The target was a type II toxin-antitoxin system RelE/ParE family toxin from Betaproteobacteria.

Target sequence: MLHVFIQPEAAQGLEAAVDYYAQAASPALAERFLIEFETTCANLAERPGIGSLRFAHLLEGAELRTWSLTRFPFRLFYFVEGDTLNILGVEHERRNIAPVPFRSSKKPD

Starting minibinder sequence: MSKELLEELRKRFPEEYDEVFANVKSIEDLERKAADYKEKNGGSLESIIFIAKLIIFLEEFKKQ

Here is the predicted structure of the unmutated complex.
């Protein structure tokens, strides 16, 4: 079982989404989003290989994977390092950008 | 609703709850303590979920 670590940018993305759903829709919807996020993190910690390698080229030094939430239009970007599942980003699916690169010198387009 | 979320925070995150809610005098005080907690703690799934649920509680309280 990998230990989940939420990197600062991913934490900011999560908090922004939660705040948006709680403020603009309802606390109940924000809680459902958070439940799916937490469940997804636990599942990925158990089976980290299920995520897509579509964006793997954007991160040097680690194998970047992505996983889309089922009920919300968000995807997680993550990589495994040692015994840690590192959540690098929590991004809305309509945002078509490279995740913030871990230790990369590449610039987003 | 607020009561249920507050009870969940206390039961599920007892150490985090004690740190943040101890001697809270107002909603503004709670917001300050939450920000302090976030600055000092980071990274673990448990702390991140606690912070996120606290955000939901604060938004719900403000809508009353």

All structures and binding outcomes described here were predicted by computation, and none was measured.

## Variant 1: positions 45, 56, 59 and 60

The starting design served as the template, the best design so far. Against it, a binder carrying Leu45→Val, Ile56→Thr, Glu59→Met and Glu60→Arg, all in helix 4, ranked far lower. Leu45 had rested on the target's Val4 and Cys41, and Ile56 on its Val18, Pro27, Ala30 and Glu31, while Glu59 and Glu60 met target Ala22 and Pro27, respectively. The variant could not be placed reliably, so lost hydrophobic packing was only a possible cause.

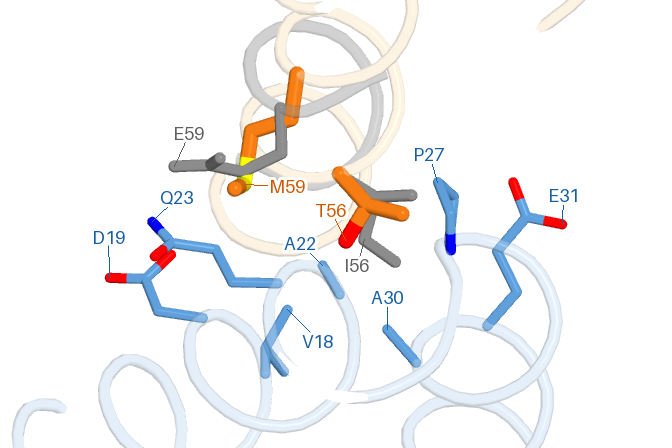
Ile56→Thr and Glu59→Met near target Val18, Ala22 and Pro27, with old side chains gray, new ones orange and target residues blue. Dashes in these pictures mark polar contacts in a single prediction; the discussion ignores those that don't recur across predictions.

## Variant 2: positions 49, 53, 59 and 60

Together, Ile49→Pro, Lys53→Arg, Glu59→Ala and Glu60→Gln were predicted to be highly damaging. Ile49 had covered Leu34, Phe37 and Glu38 on a target helix, whereas proline only grazed Glu38. Binder Arg53 gained a salt bridge to that glutamate, but binder Arg12 lost its own. Proline lacks the backbone hydrogen needed for helical hydrogen bonding, making it a likely, though unproven, culprit.

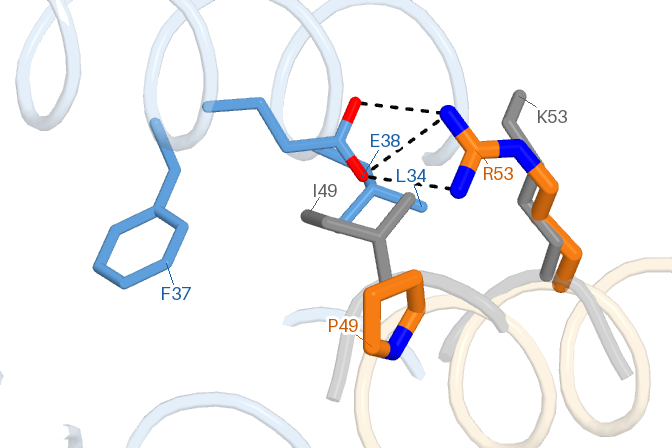
Lys53→Arg and Ile49→Pro beside target Leu34, Phe37 and Glu38.

## Variant 3: positions 5, 42, 52 and 60

Combining Leu5→Ile, Gly42→Asn, Ala52→Glu and Glu60→Asp was expected to hurt badly. The small Ala52 had sat against the target's Val18 and Leu34. Glutamate brought a charge into this hydrophobic patch, close to the like charge of target Glu15, and binder Arg12 again lost its salt bridge. Burying an uncompensated charge is usually costly, although the other substitutions may have contributed.

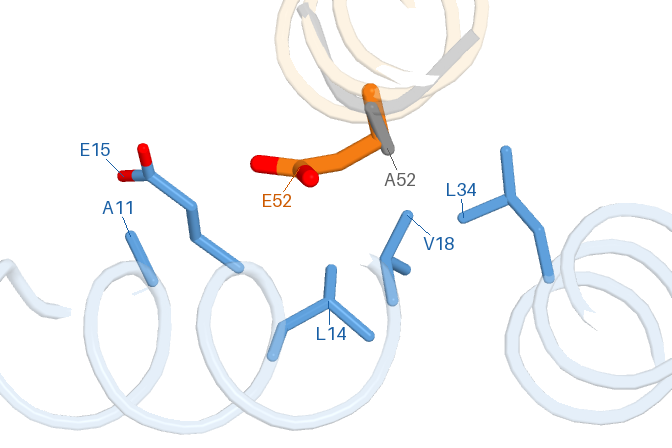
Ala52→Glu among target Leu14, Glu15, Val18 and Leu34.

## Variant 4: position 63

Lys63→Arg was predicted to be tolerated, with no gain, and was not kept. Near the end of helix 4, both side chains hydrogen-bonded to the backbone of target Ala22 and Gln23, suggesting that either long, positive donor could fill this role.

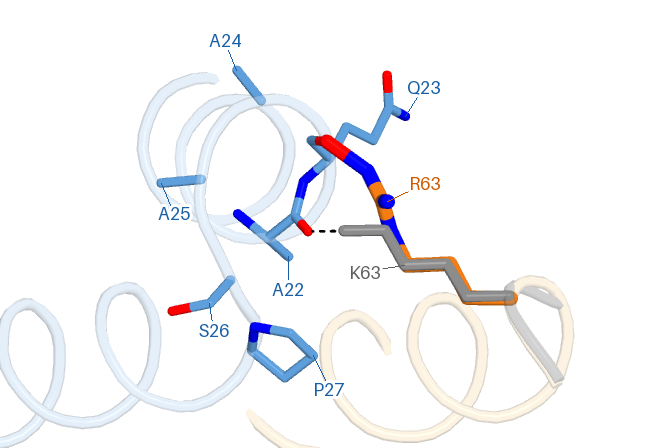
Lys63→Arg beside target Ala22 and Gln23.

## Variant 5: positions 5, 12, 43 and 52

With Leu5→Asn, Arg12→Lys, Gly43→Leu and Ala52→Trp, the design ranked lower. Leu43, in a binder loop, preserved glycine's backbone hydrogen bond to Ile6 on the target strand and added packing there, while Lys12 maintained the salt bridge to target Glu38. However, binder Ile49 came away from target Leu34 and Phe37. The bulky Trp52, one turn along the helix, may have crowded it out.

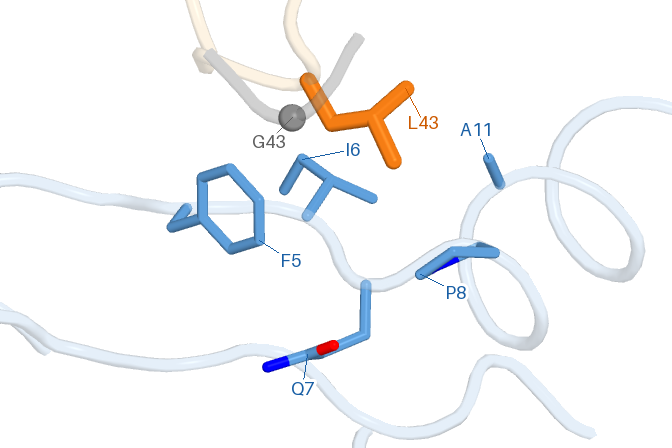
Gly43→Leu next to target Phe5, Ile6 and Pro8.

## Variant 6: positions 8, 43, 45 and 53

The set Glu8→Arg, Gly43→Thr, Leu45→Arg and Lys53→Ile ranked far lower than the template. No dependable model of the complex emerged, so the new contacts were unknown. Plausibly, the charged Arg45 was a poor match for the nonpolar site that leucine had occupied at target Val4 and Cys41.

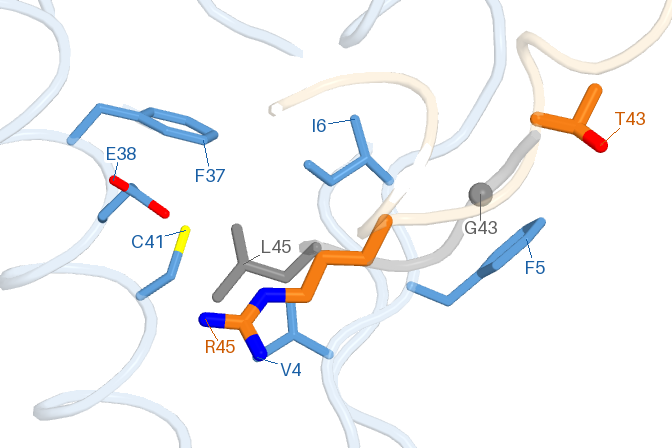
Leu45→Arg and Gly43→Thr with target Val4, Ile6 and Cys41.

## Variant 7: position 59

Glu59→Gln was expected neither to help nor to hurt. Glutamate had faced the like charge of target Asp19, whereas glutamine hydrogen-bonded to that residue and still touched target Ala22. The contacts did not explain why friendlier chemistry brought no gain, and the template stayed as it was.

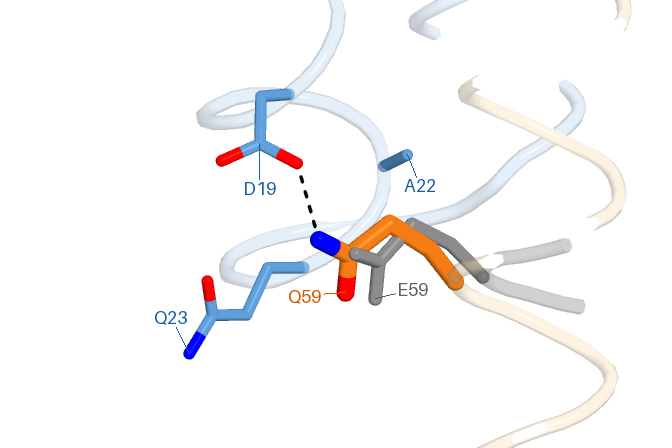
Glu59→Gln beside target Asp19, Ala22 and Gln23.

## Variant 8: position 56

On its own, Ile56→Tyr was predicted to be severely damaging. Isoleucine had nestled among target Val18, Pro27, Ala30 and Glu31, but tyrosine reached only Ala22 and Pro27. The binder's Ile49 also lost target Leu34, and its Ile55 lost target Val18 and Asp19. The ring was probably too large for the pocket and disturbed packing along the helix.

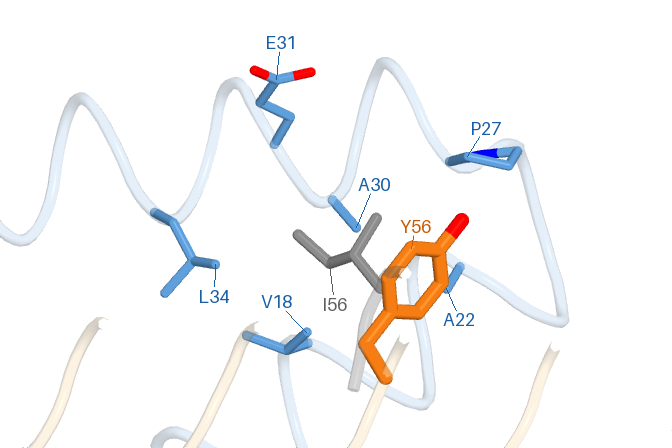
Ile56→Tyr near target Val18, Ala22, Pro27 and Ala30.

## Variant 9: position 49

Ile49→Phe ranked far lower. Phenylalanine touched the same target residues as isoleucine, namely Leu34, Phe37 and Glu38, so the contacts did not account for the drop. A flat ring may have fitted less comfortably than a branched chain, since touching the same neighbours does not guarantee a matching shape.

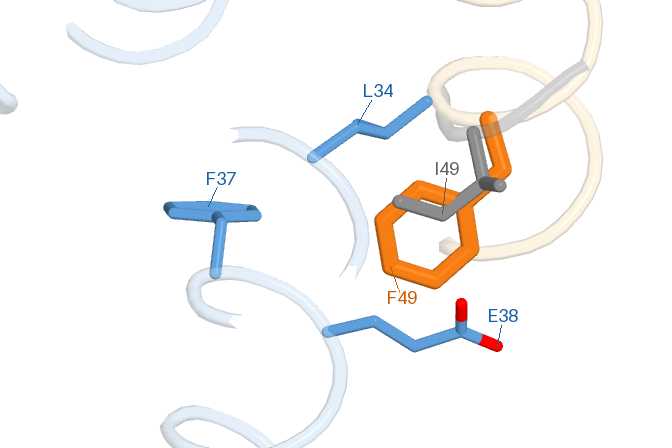
Ile49→Phe against target Leu34, Phe37 and Glu38.

## Variant 10: position 48

Ile48→Met ranked level with the template and was not carried forward. Methionine retained the contact with target Ile6 and extended to Ala11, Leu14 and Glu15, while binder Ile49 lost touch with target Phe37. The gain and loss may have cancelled, or extra reach here may simply have mattered little.

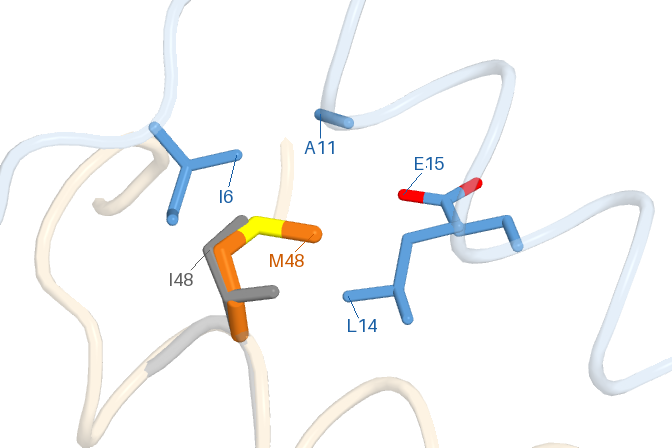
Ile48→Met among target Ile6, Ala11, Leu14 and Glu15.

## Variant 11: position 45

The substitution Leu45→Met was predicted to be tolerated but did not displace the template. Like leucine, methionine lay against target Val4 and Cys41. It also reached target Glu38 and Phe37, though binder Ile49 gave up the latter. A flexible hydrophobic chain of similar size apparently served equally well.

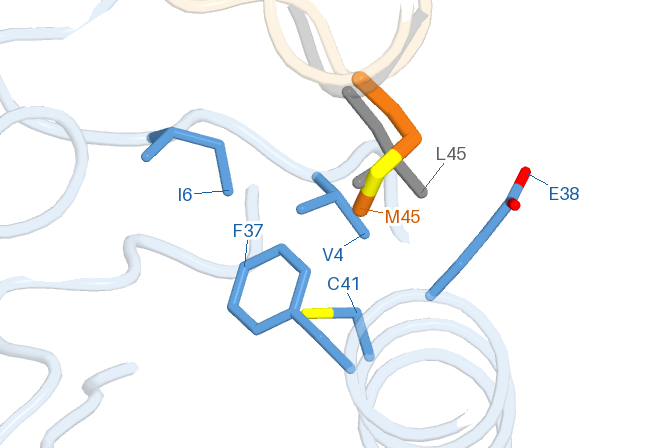
Leu45→Met with target Val4, Phe37, Glu38 and Cys41.

## Variant 12: positions 43, 51, 56 and 60

Gly43→Met, Ile51→Arg, Ile56→Asn and Glu60→Phe were jointly expected to hurt a great deal. Met43 added packing on the target strand, and Arg51 formed a salt bridge with target Glu15. Asn56 hydrogen-bonded to the backbone of target Pro27 but abandoned the rest of isoleucine's pocket, and the binder's Arg12 and Ile49 lost target Glu38 and Leu34, respectively. The new interactions seemingly could not repay these losses.

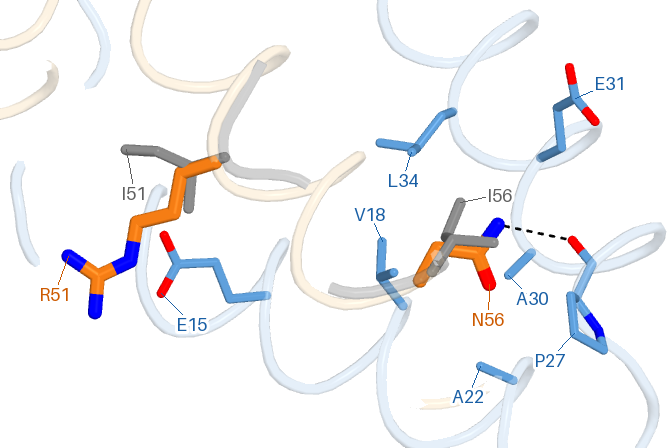
Ile56→Asn and Ile51→Arg near target Glu15, Val18 and Pro27.

## Variant 13: position 60

Glu60→Ala was predicted to be advantageous, and this variant became the template. Alanine rested on target Pro27 as glutamate had, and the neighbouring binder Glu59 gained contact with target Gln23. A small, helix-favoring side chain probably suited the nonpolar proline ring better than a charged one. The earlier replacements at this position had all come with other substitutions, which obscured their own effects.

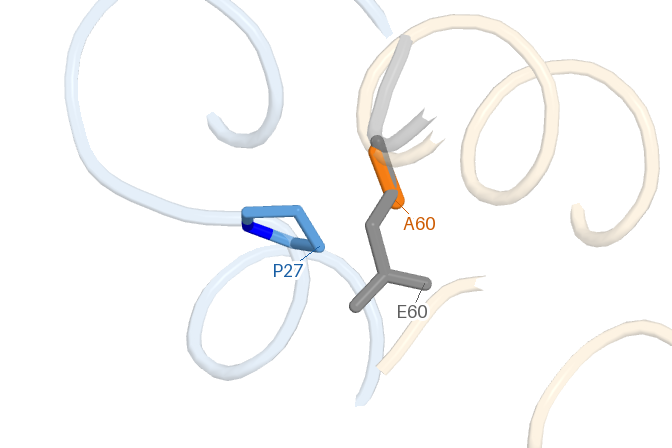
Glu60→Ala beside target Pro27.

## Variant 14: positions 48, 53, 59 and 63

Added to the Ala60 template, Ile48→Ala, Lys53→Met, Glu59→Trp and Lys63→Arg ranked higher, and all were carried forward as the new template. Ala48 still touched target Ile6. Met53 stayed on target Leu34, giving up a salt bridge that lysine had made with target Glu31 in the previous template. Trp59 replaced the charge repulsion at target Asp19 with a hydrogen bond while lying across Ala22 and Gln23. Arg63 kept lysine's backbone hydrogen bonds, added another to target Ala25 and leaned on Pro27.

Elsewhere, the binder's Ala52 gained target Val18 and its Ile56 gained target Leu34, suggesting a more closely seated helix. No single substitution could be credited, and Lys63→Arg alone had made no difference to the starting design.

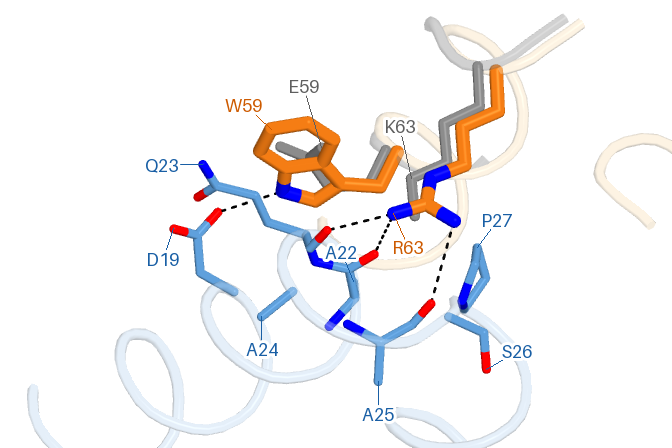
Lys63→Arg and Glu59→Trp near target Asp19, Ala22, Gln23, Ala25 and Pro27.

## Variant 15: position 19

Glu19→Tyr, in the binder's helix 2, ranked about the same as the new template and was not adopted. Neither side chain made lasting contact with the target, consistent with a position away from the interface.

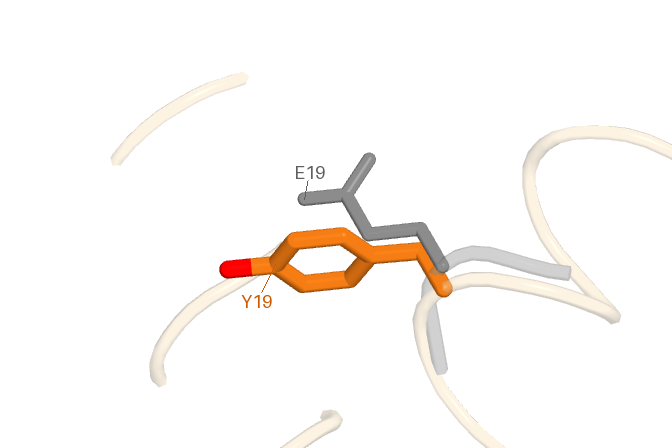
Glu19→Tyr, with no target residue close enough to draw.

## Variant 16: position 16

Also in helix 2, Glu16→Phe was expected to hurt substantially. Neither residue engaged the target steadily, so the contacts offered no explanation. Exchanging a charge for a large hydrophobic ring might have unsettled the binder's own fold.

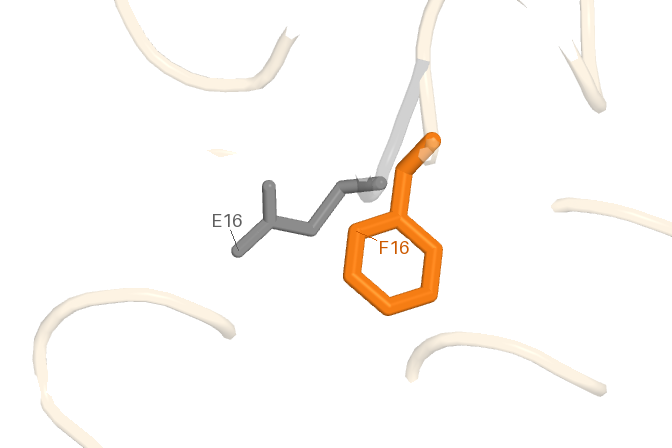
Glu16→Phe, with no target residue in drawing range.

## Variant 17: position 36

In helix 3, Asp36→Val was predicted to be tolerated, leaving the template unchanged. Aspartate had no stable partner on the target and valine found none, which probably explained why losing the charge mattered little.

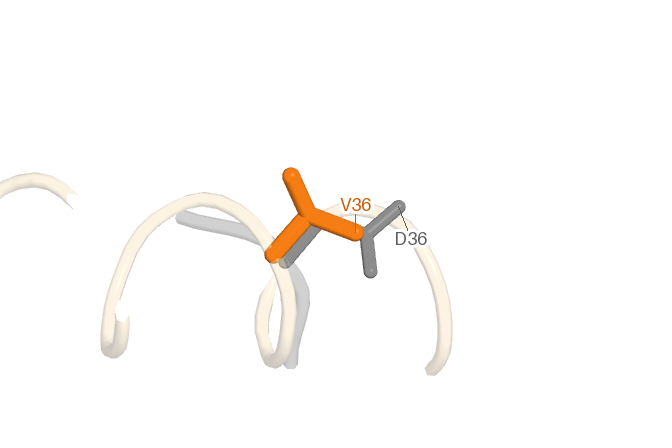
Asp36→Val, with no target residue near enough to show.

## Variant 18: position 45

The Leu45→His variant ranked lower. Histidine traded leucine's packing on target Val4 and Cys41 for a hydrogen bond to the Val4 backbone and contact with Phe5. Binder Gly43 lost its backbone hydrogen bond to target Ile6, and binder Ile49 left target Leu34. Since methionine had been tolerated here, the polarity or rigidity of the ring was the likely problem.

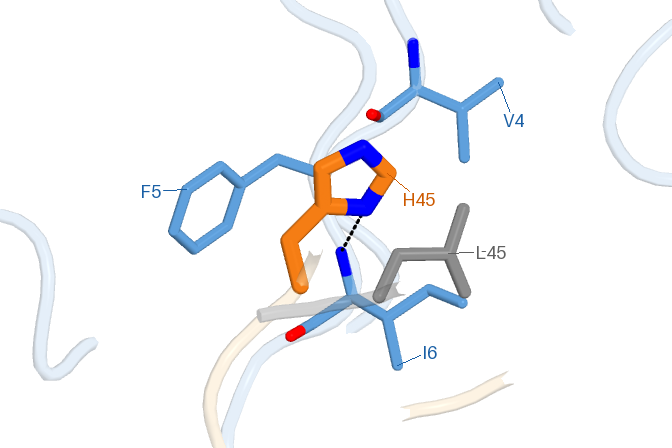
Leu45→His near target Val4, Phe5 and Ile6, with the old binder laid onto the new pose.

## Variant 19: position 56

Ile56→Lys was predicted to be strongly damaging. Lysine formed a salt bridge with target Glu31 and stayed against Pro27 and Ala30, but no longer touched Val18 or Leu34. The binder's Ile49 and Met53 also parted from target Leu34. As with tyrosine and asparagine, an imperfect fit in this pocket appeared to loosen the packing around it.

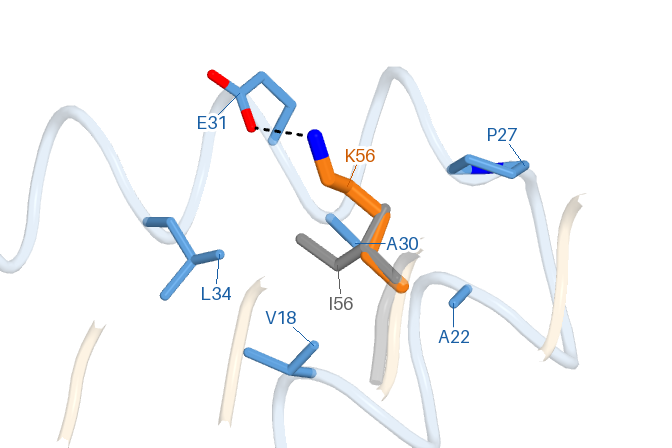
Ile56→Lys among target Val18, Pro27, Ala30, Glu31 and Leu34.

## The final design and the target's preferences

The best design was variant 14, which carried Ile48→Ala, Lys53→Met, Glu59→Trp, Glu60→Ala and Lys63→Arg. It ranked far higher than the starting design, and its interface was modelled with confidence.

Final sequence: MSKELLEELRKRFPEEYDEVFANVKSIEDLERKAADYKEKNGGSLESAIFIAMLIIFLWAFKRQ

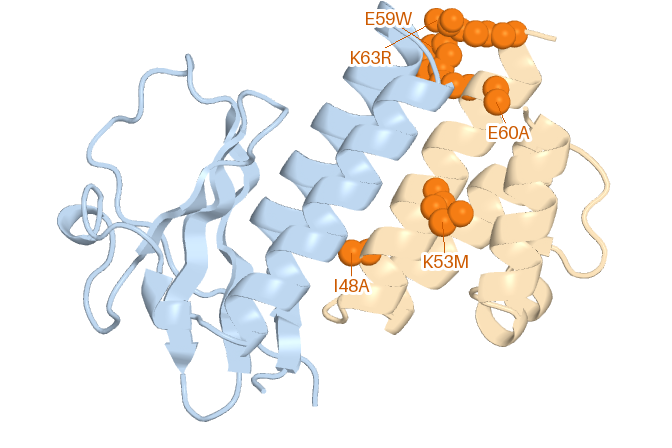
The final complex, with the target pale blue, the binder pale orange and the side chains that differ from the start as orange spheres.

The predictions favored a binder whose helix 4 laid a closely fitting aliphatic face against the target. Isoleucine was preferred at position 56, in the pocket formed by target Val18, Pro27, Ala30, Glu31 and Leu34, and at position 49, over target Leu34, Phe37 and Glu38. Position 45 accepted leucine or methionine, and position 48 allowed nonpolar residues of varied size. Ala52 seemed best left small, although it was never changed alone. Around this core, the binder retained the Gly43 backbone bond to target Ile6 and salt bridges from its Arg12 and Lys38 to target Glu38 and Glu15, respectively.

Toward the helix end, the predictions favored alanine at position 60 and, as a group with Ala48 and Met53, the hydrogen-bond donors Trp59 and Arg63. They disfavored aromatic rings at positions 49 and 56, lysine at 56, histidine at 45 and, away from the interface, phenylalanine at 16. Proline at 49 and charge or bulk at 52 were also suspect. Above all, they argued against giving up hydrophobic packing in the core to gain a hydrogen bond or salt bridge.